Biochemist: The target is 8-oxo-dGTP diphosphatase from Deinococcus: MRIVVAGILEREGPGGVRQVLVGARSSPAWAAGLWEFPGGKVEDGETPGEALAREWREELGAEVEAGGEVYRRELDTPVGPFLLVALRVRLLAEEPRPLEHRALAWVAPADLTRLKLLPSNVPIASVLNEEP

The starting nanobody, numbered sequentially, is: EVQLQESGGGLVQAGGSLRLSCAASGSIFSLDIMGWYRQAPGKQREVVAVISFNGYTFYVDSVKGRFTISRDNAKNTVYLQMNSLKPEDTAVYYCNVISDLSDEPSEWGKGTLVTVSS

The predicted pose of the binder on its target:
Amino acid sequence: MRIVVAGILEREGPGGVRQVLVGARSSPAWAAGLWEFPGGKVEDGETPGEALAREWREELGAEVEAGGEVYRRELDTPVGPFLLVALRVRLLAEEPRPLEHRALAWVAPADLTRLKLLPSNVPIASVLNEEP
Amino acid sequence: EVQLQESGGGLVQAGGSLRLSCAASGSIFSLDIMGWYRQAPGKQREVVAVISFNGYTFYVDSVKGRFTISRDNAKNTVYLQMNSLKPEDTAVYYCNVISDLSDEPSEWGKGTLVTVSS
């Protein structure tokens, strides 16, 4: 079973409103400009948390620690099933920068529906929006 | 498992139209994103158009304004309406599942041939 991880980094925005970090994809062409929770594939010998830390360092230049699970779903793909796992992350060092994304944005969960999200990430946004 | 069958190709004069169909059978509900690809002789297969279950669409620049992708979920069918066809559109057209989690599909059907004569 191949695993893909997505990281949920939260902050307190203006007025105490919770915000989460999303990135606009730069590739492939059909997905360019769609927004996602940054992450990537778990490689051999990695835990999901280790993969998230590696991907966030590579894509965002940020050091993070993975925490609790927010969402899990098995998804069929052209090359077999993948397990998509969304984990909370805590920022340890270095503010995220768009090293691979076109842009980054801090968005309240209620406003995620105003963005065009990658289809696989839509349920993650729904879960976040339903949290107290 | 999903079975996909392309149809609707043929020979058409430049400026003409064709409508391609992609019939899916099996467990279709896990298919969030469907796409049409094409492969011209001597070229790599390329994505032409994409449609997601929630209505997102994408078109490569060379077909924007001329091609329209649509889906009929009740019939488990995806369509590609091709208008204002050009000789450069000549190719075998394939449909397949597209994933934002994985690489390219590993299995392809026979496709449907579209030939646009000048």
């Amino acid at each position: 079973m191949r695993i893909v991880v997505a990281g949920i980094l939260e902050r307190e925005g203006p007025g105490g409103v919770r915000q989460v970090l999303v990135g606009a994809r730069s590739s492939p062409a059909w997905a360019a400009g769609l927004w996602e929770f940054p992450g990537g594939k778990v490689e051999d010998g990695e835990t999901p948390g280790e993969a998230l830390a590696r991907e966030w360092r590579e894509e965002l230049g940020a050091e993070v620690e993975a925490g609790g699970e927010v969402y899990r779903r098995e998804l069929d793909t052209p090359v077999g099933p993948f397990l998509l796992v969304a984990l909370r992350v805590r920022l340890l060092a270095e503010e995220p920068r768009p090293l691979e994304h076109r842009a980054l944005a801090w968005v309240a969960p209620a406003d995620l529906t105003r963005l065009k999200l990658l289809p696989s990430n839509v349920p993650i946004a729904s879960v976040l929006n339903e949290e107290p | 498992e999903v079975q996909l069958q392309e149809s609707g190709g043929g020979l058409v004069q430049a400026g003409g139209s064709l409508r391609l169909s992609c019939a899916a059978s099996g467990s279709i509900f896990s298919l969030d994103i469907m796409g049409w690809y094409r492969q011209a002789p001597g070229k790599q297969r390329e994505v032409v158009a994409v449609i997601s279950f929630n209505g997102y669409t994408f078109y490569v620049d060379s077909v924007k304004g001329r091609f329209t992708i649509s889906r009929d979920n009740a019939k488990n069918t995806v369509y590609l309406q091709m208008n204002s066809l050009k000789p450069e559109d000549t190719a075998v057209y394939y449909c397949n599942v597209i994933s934002d989690l994985s690489d390219e599909p590993s299995e392809w059907g026979k496709g449907t041939l579209v030939t646009v004569s000048s």

Structural biologist: Every structure and outcome here reflects a computer prediction of the interface rather than a laboratory measurement.

Biochemist: Is the S30F, Y56M, D100E candidate predicted to strengthen or weaken binding?

Structural biologist: Predicted to weaken it. The pose shifts, CDR1's S30 loses its hydrogen bond to target D76, and CDR2's Y56 gives up target W30 and L34, including a backbone hydrogen bond to W30. In CDR3, E100 still bonds to target S120 but leaves W30. New CDR1 contacts apparently cannot compensate, so the starting design remains our reference.

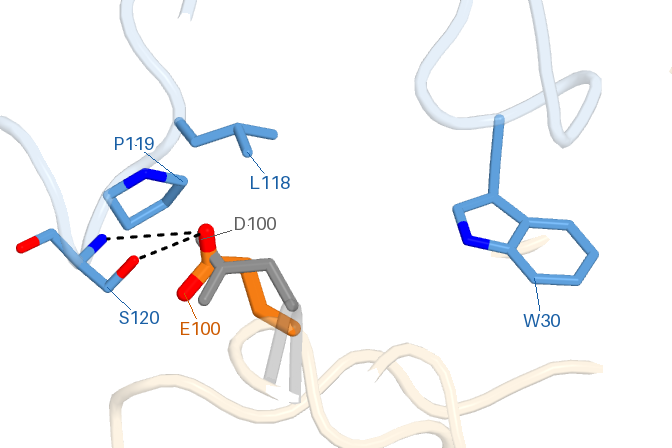
D100E near target W30, L118, P119 and S120, with the old side chain gray, the new orange and target residues blue. Only one of the repeated predictions is pictured each time, with dashes for its possible hydrogen bonds; the text goes by what most predictions agree on, which may be fewer bonds.

Biochemist: Give a verdict on F58L, S99M, D100I: tighter, looser, or same binding?

Structural biologist: Much looser in the prediction, with no reliable placement. In the reference, F58 rests against target A29 and W30, S99 against target T77, and D100 hydrogen-bonds to target S120. Isoleucine's side chain cannot form such bonds, though any of the substitutions could be responsible.

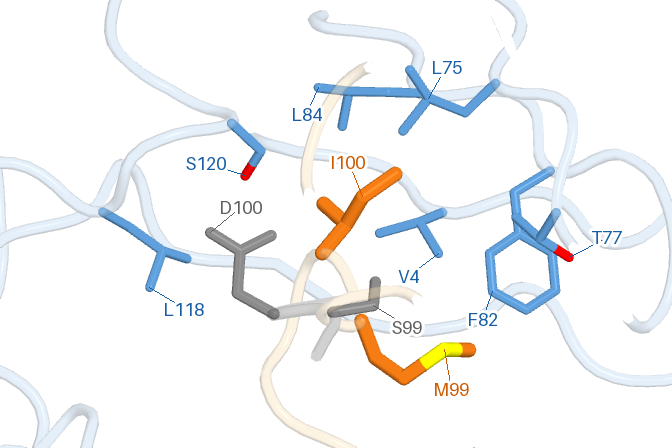
D100I and S99M with target T77, F82, L118 and S120.

Biochemist: Verdict on S30Y, F58N, I98L?

Structural biologist: Predicted to be detrimental. L98 preserves isoleucine's contact with target W30, but Y30 loses the bond to target D76, and small, polar N58 only grazes the patch phenylalanine covered. The binder's Y56 also leaves W30, suggesting that neighboring CDR2 contacts depend on each other.

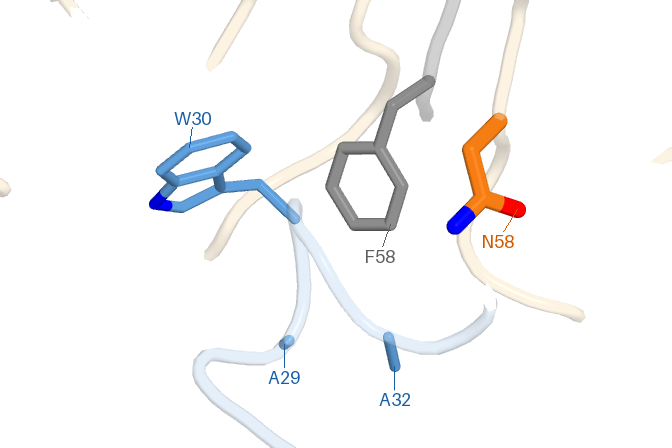
F58N beside target A29, W30 and A32.

Biochemist: Should D100W, L101Y, S102M strengthen or weaken binding?

Structural biologist: Neither; predicted binding stays about the same, and the reference stands. In a shifted pose, W100 abandons target S120 and joins Y101 against target V4, K41 and F82, much of it leucine's former territory. M102 moves from target F82 to R25, P28 and W30. Broader packing may offset the lost hydrogen bonds.

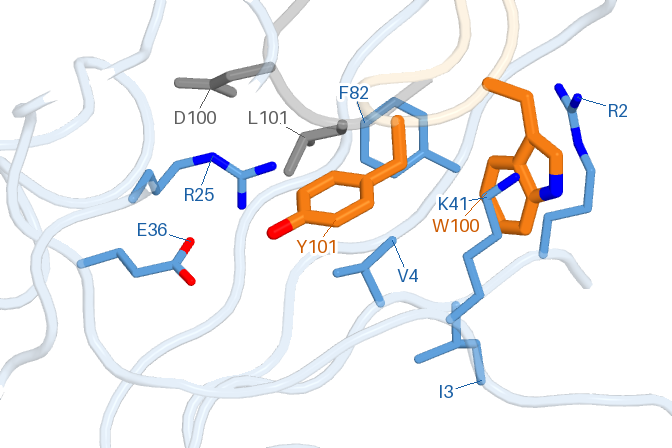
L101Y and D100W with target R2, V4, K41 and F82.

Biochemist: And S30F, F58G, S106P: tighter, looser, or the same?

Structural biologist: Looser, as modelled. CDR3's P106 settles against target P78 and V79, which serine only brushed. However, the binder's F30 and G58 make no lasting contact, and Y56 loses its backbone bond to target W30. Those losses probably outweigh the gain.

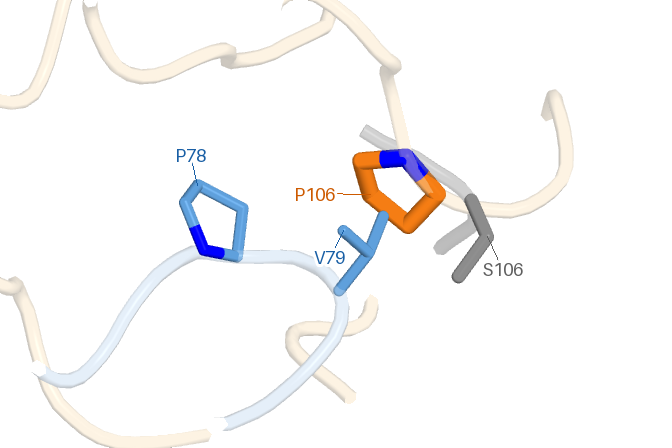
S106P beside target P78 and V79.

Biochemist: Verdict on V50T, D100G, S102T?

Structural biologist: Predicted to be highly detrimental, with the pose left uncertain. Threonine adds polarity where V50 meets target W30, and branching where S102 meets target F82. Glycine removes the carboxylate beside target S120. Their effects cannot be separated.

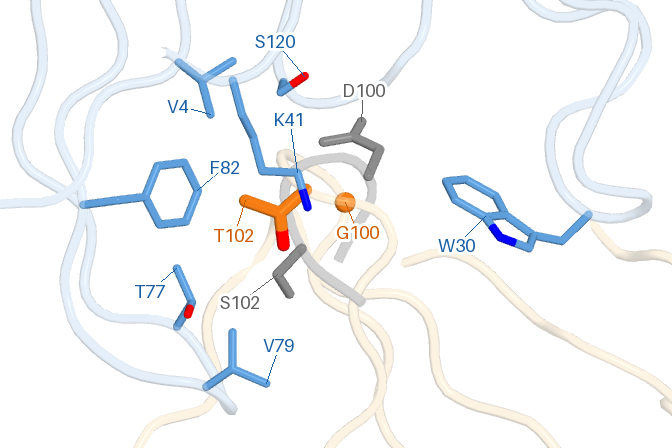
D100G and S102T with target W30, F82 and S120.

Biochemist: Do N54D, S99V and D103F strengthen or weaken predicted binding?

Structural biologist: They strengthen it greatly, and this candidate becomes the reference. The pose shifts, and CDR3's position 103 exchanges a salt bridge with target K41 for phenylalanine packing against target R25, P28, W30 and L118. V99 keeps target T77 and adds V79 and F82. CDR2's position 54, previously just grazing the target, makes no stable contact. Burying more nonpolar surface is the likely benefit, though no substitution is isolated.

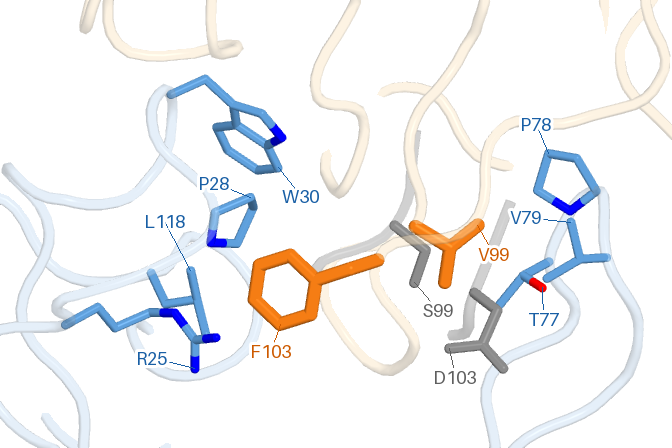
S99V and D103F with target R25, P28, W30, T77, V79 and L118.

Biochemist: For F58Y, P105T, S106G, is binding tighter, looser, or unchanged?

Structural biologist: Tighter in the prediction, so all three carry forward into the reference. Y58 covers target A29 and W30 as phenylalanine did. CDR3's positions 105 and 106 still only skim the target's P78–V79 loop, and binder V2 loses target P78. These contacts do not explain the improvement.

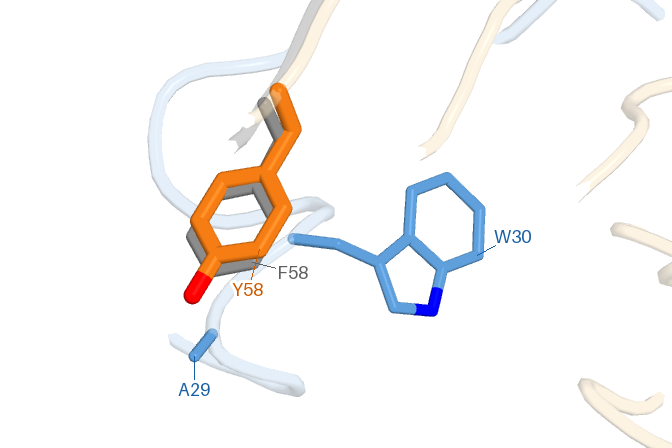
F58Y beside target A29 and W30.

Biochemist: Verdict on I33V, Y58I, V97W?

Structural biologist: Strongly detrimental to predicted binding. CDR1's shortened position 33 loses target W30 and P119. The binder repositions, with I58 moving from target A29 and W30 to R2 and V79, and W97 from target P78 to W30. Changing these side-chain shapes seems to disrupt the fit around that tryptophan.

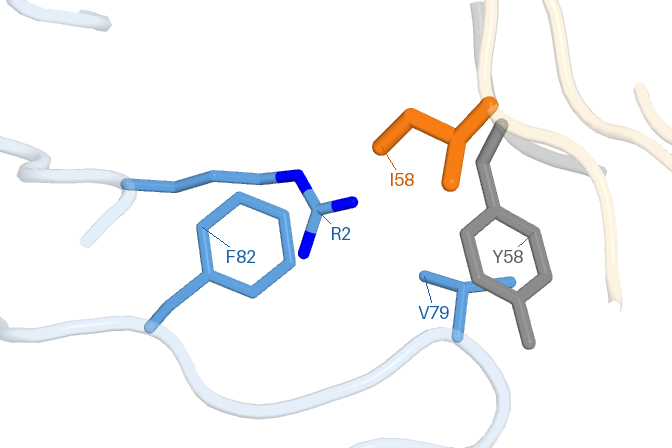
Y58I with target R2, V79 and F82, the old binder laid onto the new pose.

Biochemist: Are F29S, I33L and E104R expected to strengthen or weaken binding?

Structural biologist: Expected to weaken it sharply, and no dependable pose emerges. The binder's F29 has no consistent contact to lose, but leucine reshapes position 33 against target W30 and P119. CDR3's E104 forms a salt bridge with target R2, so arginine there could turn attraction into repulsion.

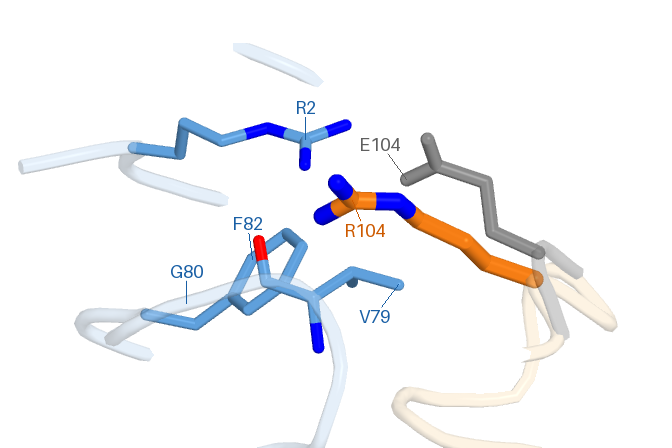
E104R near target R2 and V79, the variant laid onto the reference pose.

Biochemist: Tighter, looser, or the same with V50Y, Y58F, S102L?

Structural biologist: Much looser by prediction, without a trustworthy pose. Phenylalanine at 58 is accommodated in earlier designs, so suspicion falls on the others. Tyrosine may crowd target W30 where V50 fits, and leucine may crowd target F82 where S102 sits.

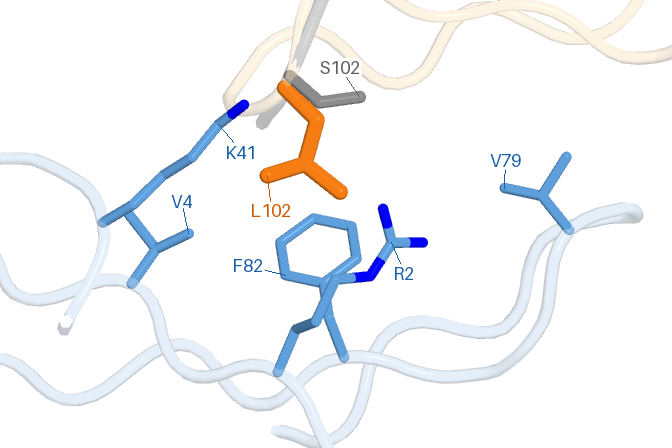
S102L with target R2, V4, V79 and F82.

Biochemist: Verdict on S102T, F103W, G106R?

Structural biologist: Predicted to be very detrimental; the binder's position is unresolved. The reference's F103 nestles among target R25, P28, W30, A31 and L118, where tryptophan may be too large. Bulk also increases at 102, beside target F82, and at 106, near target P78, so the cause is ambiguous.

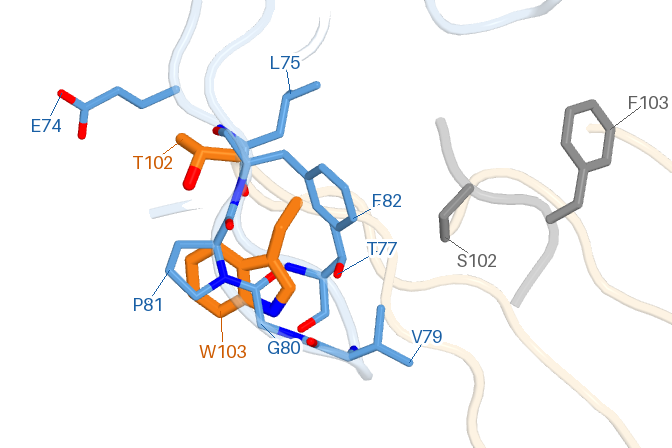
F103W and S102T with target T77, V79 and F82, the variant laid onto the reference pose.

Biochemist: Would Y56E, F103L, E104H strengthen or weaken binding?

Structural biologist: Predicted to weaken it severely, with no convincing arrangement. Two binder rings that contact target W30 disappear together, and histidine cannot supply glutamate's negative charge opposite target R2. Each loss could contribute.

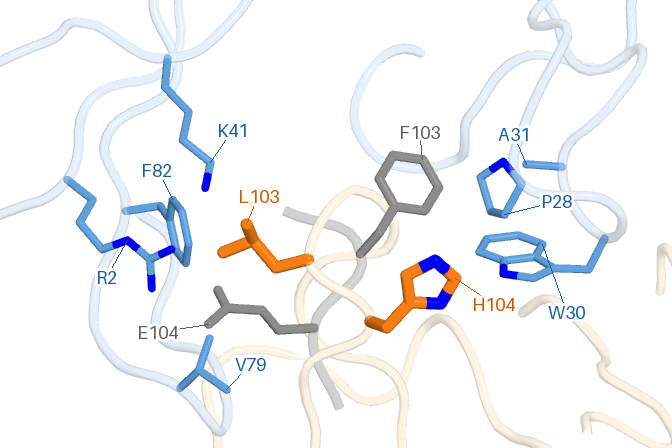
F103L and E104H with target R2, P28, W30 and A31, the variant laid onto the reference pose.

Biochemist: Your call on Y56W, L101F, S102G: tighter, looser, or the same?

Structural biologist: Far looser in the model, which cannot place it confidently. Tryptophan lacks Y56's hydroxyl, the likely donor to the target's W30 backbone. Phenylalanine may fit poorly in L101's niche among target V4, F82, L84 and S120, although tyrosine is tolerated in an earlier, shifted pose. Glycine removes S102's side chain beside target F82.

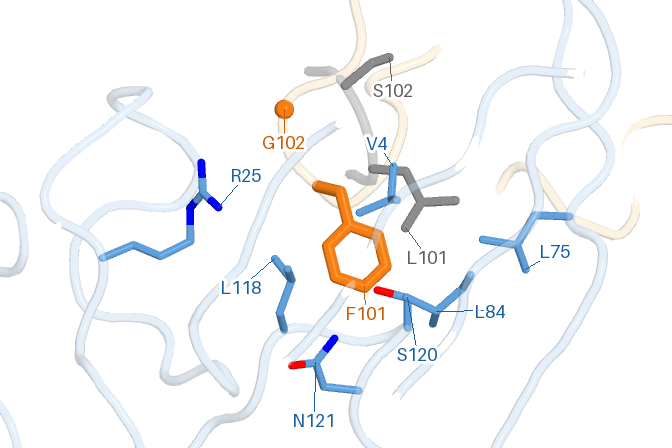
L101F and S102G with target V4, L84, L118 and S120.

Biochemist: Verdict on Y56K, F103K, G106V?

Structural biologist: Heavily detrimental, as computed. Neither lysine maintains contact where the rings lay against target W30, plausibly because charged, flexible chains suit that surface poorly. The pose shifts, V106 moves from near target P78 onto W30, and binder V99 loses target V79 and F82.

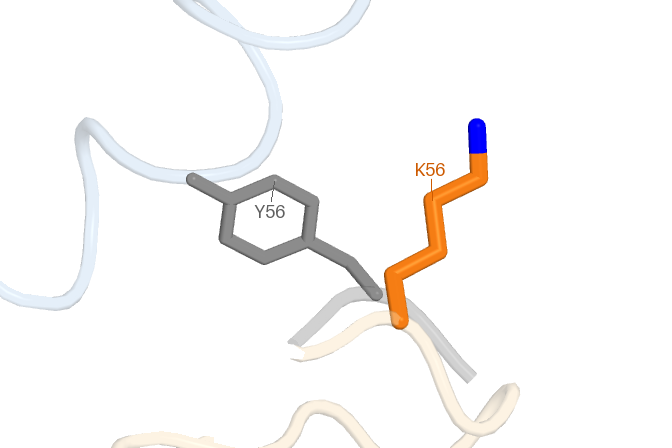
Y56K, with the old binder laid onto the new pose and no target residue close enough to draw.

Biochemist: Which design is best overall?

Structural biologist: The one carrying N54D, F58Y, S99V, D103F, P105T and S106G. It has a confidently modelled interface and far better predicted binding than the start.

Its sequence is: EVQLQESGGGLVQAGGSLRLSCAASGSIFSLDIMGWYRQAPGKQREVVAVISFDGYTYYVDSVKGRFTISRDNAKNTVYLQMNSLKPEDTAVYYCNVIVDLSFETGEWGKGTLVTVSS

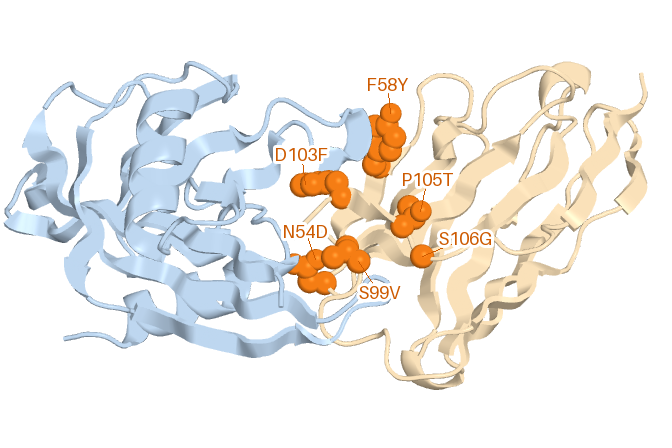
The final complex, with the target pale blue, the binder pale orange and side chains that differ from the start as orange spheres.

Biochemist: What does this target want from a binder?

Structural biologist: The predictions favor surrounding target W30 with aliphatic I33, V50 and I98 and aromatic Y56, Y58 and F103, with Y56 also bonding to its backbone. They favor compact hydrophobic V97, V99 and L101 against the target's P78, V79, F82 and V4, with small S102 alongside. Two acidic binder residues complete the fit: D100 hydrogen-bonds to target S120, and E104 pairs with target R2.

They disfavor stripping the rings from binder positions 56, 58 or 103, reshaping I33, or removing E104's negative charge. Extra bulk alone is no dependable gain. Since substitutions always come in threes, these preferences remain inferences from combinations.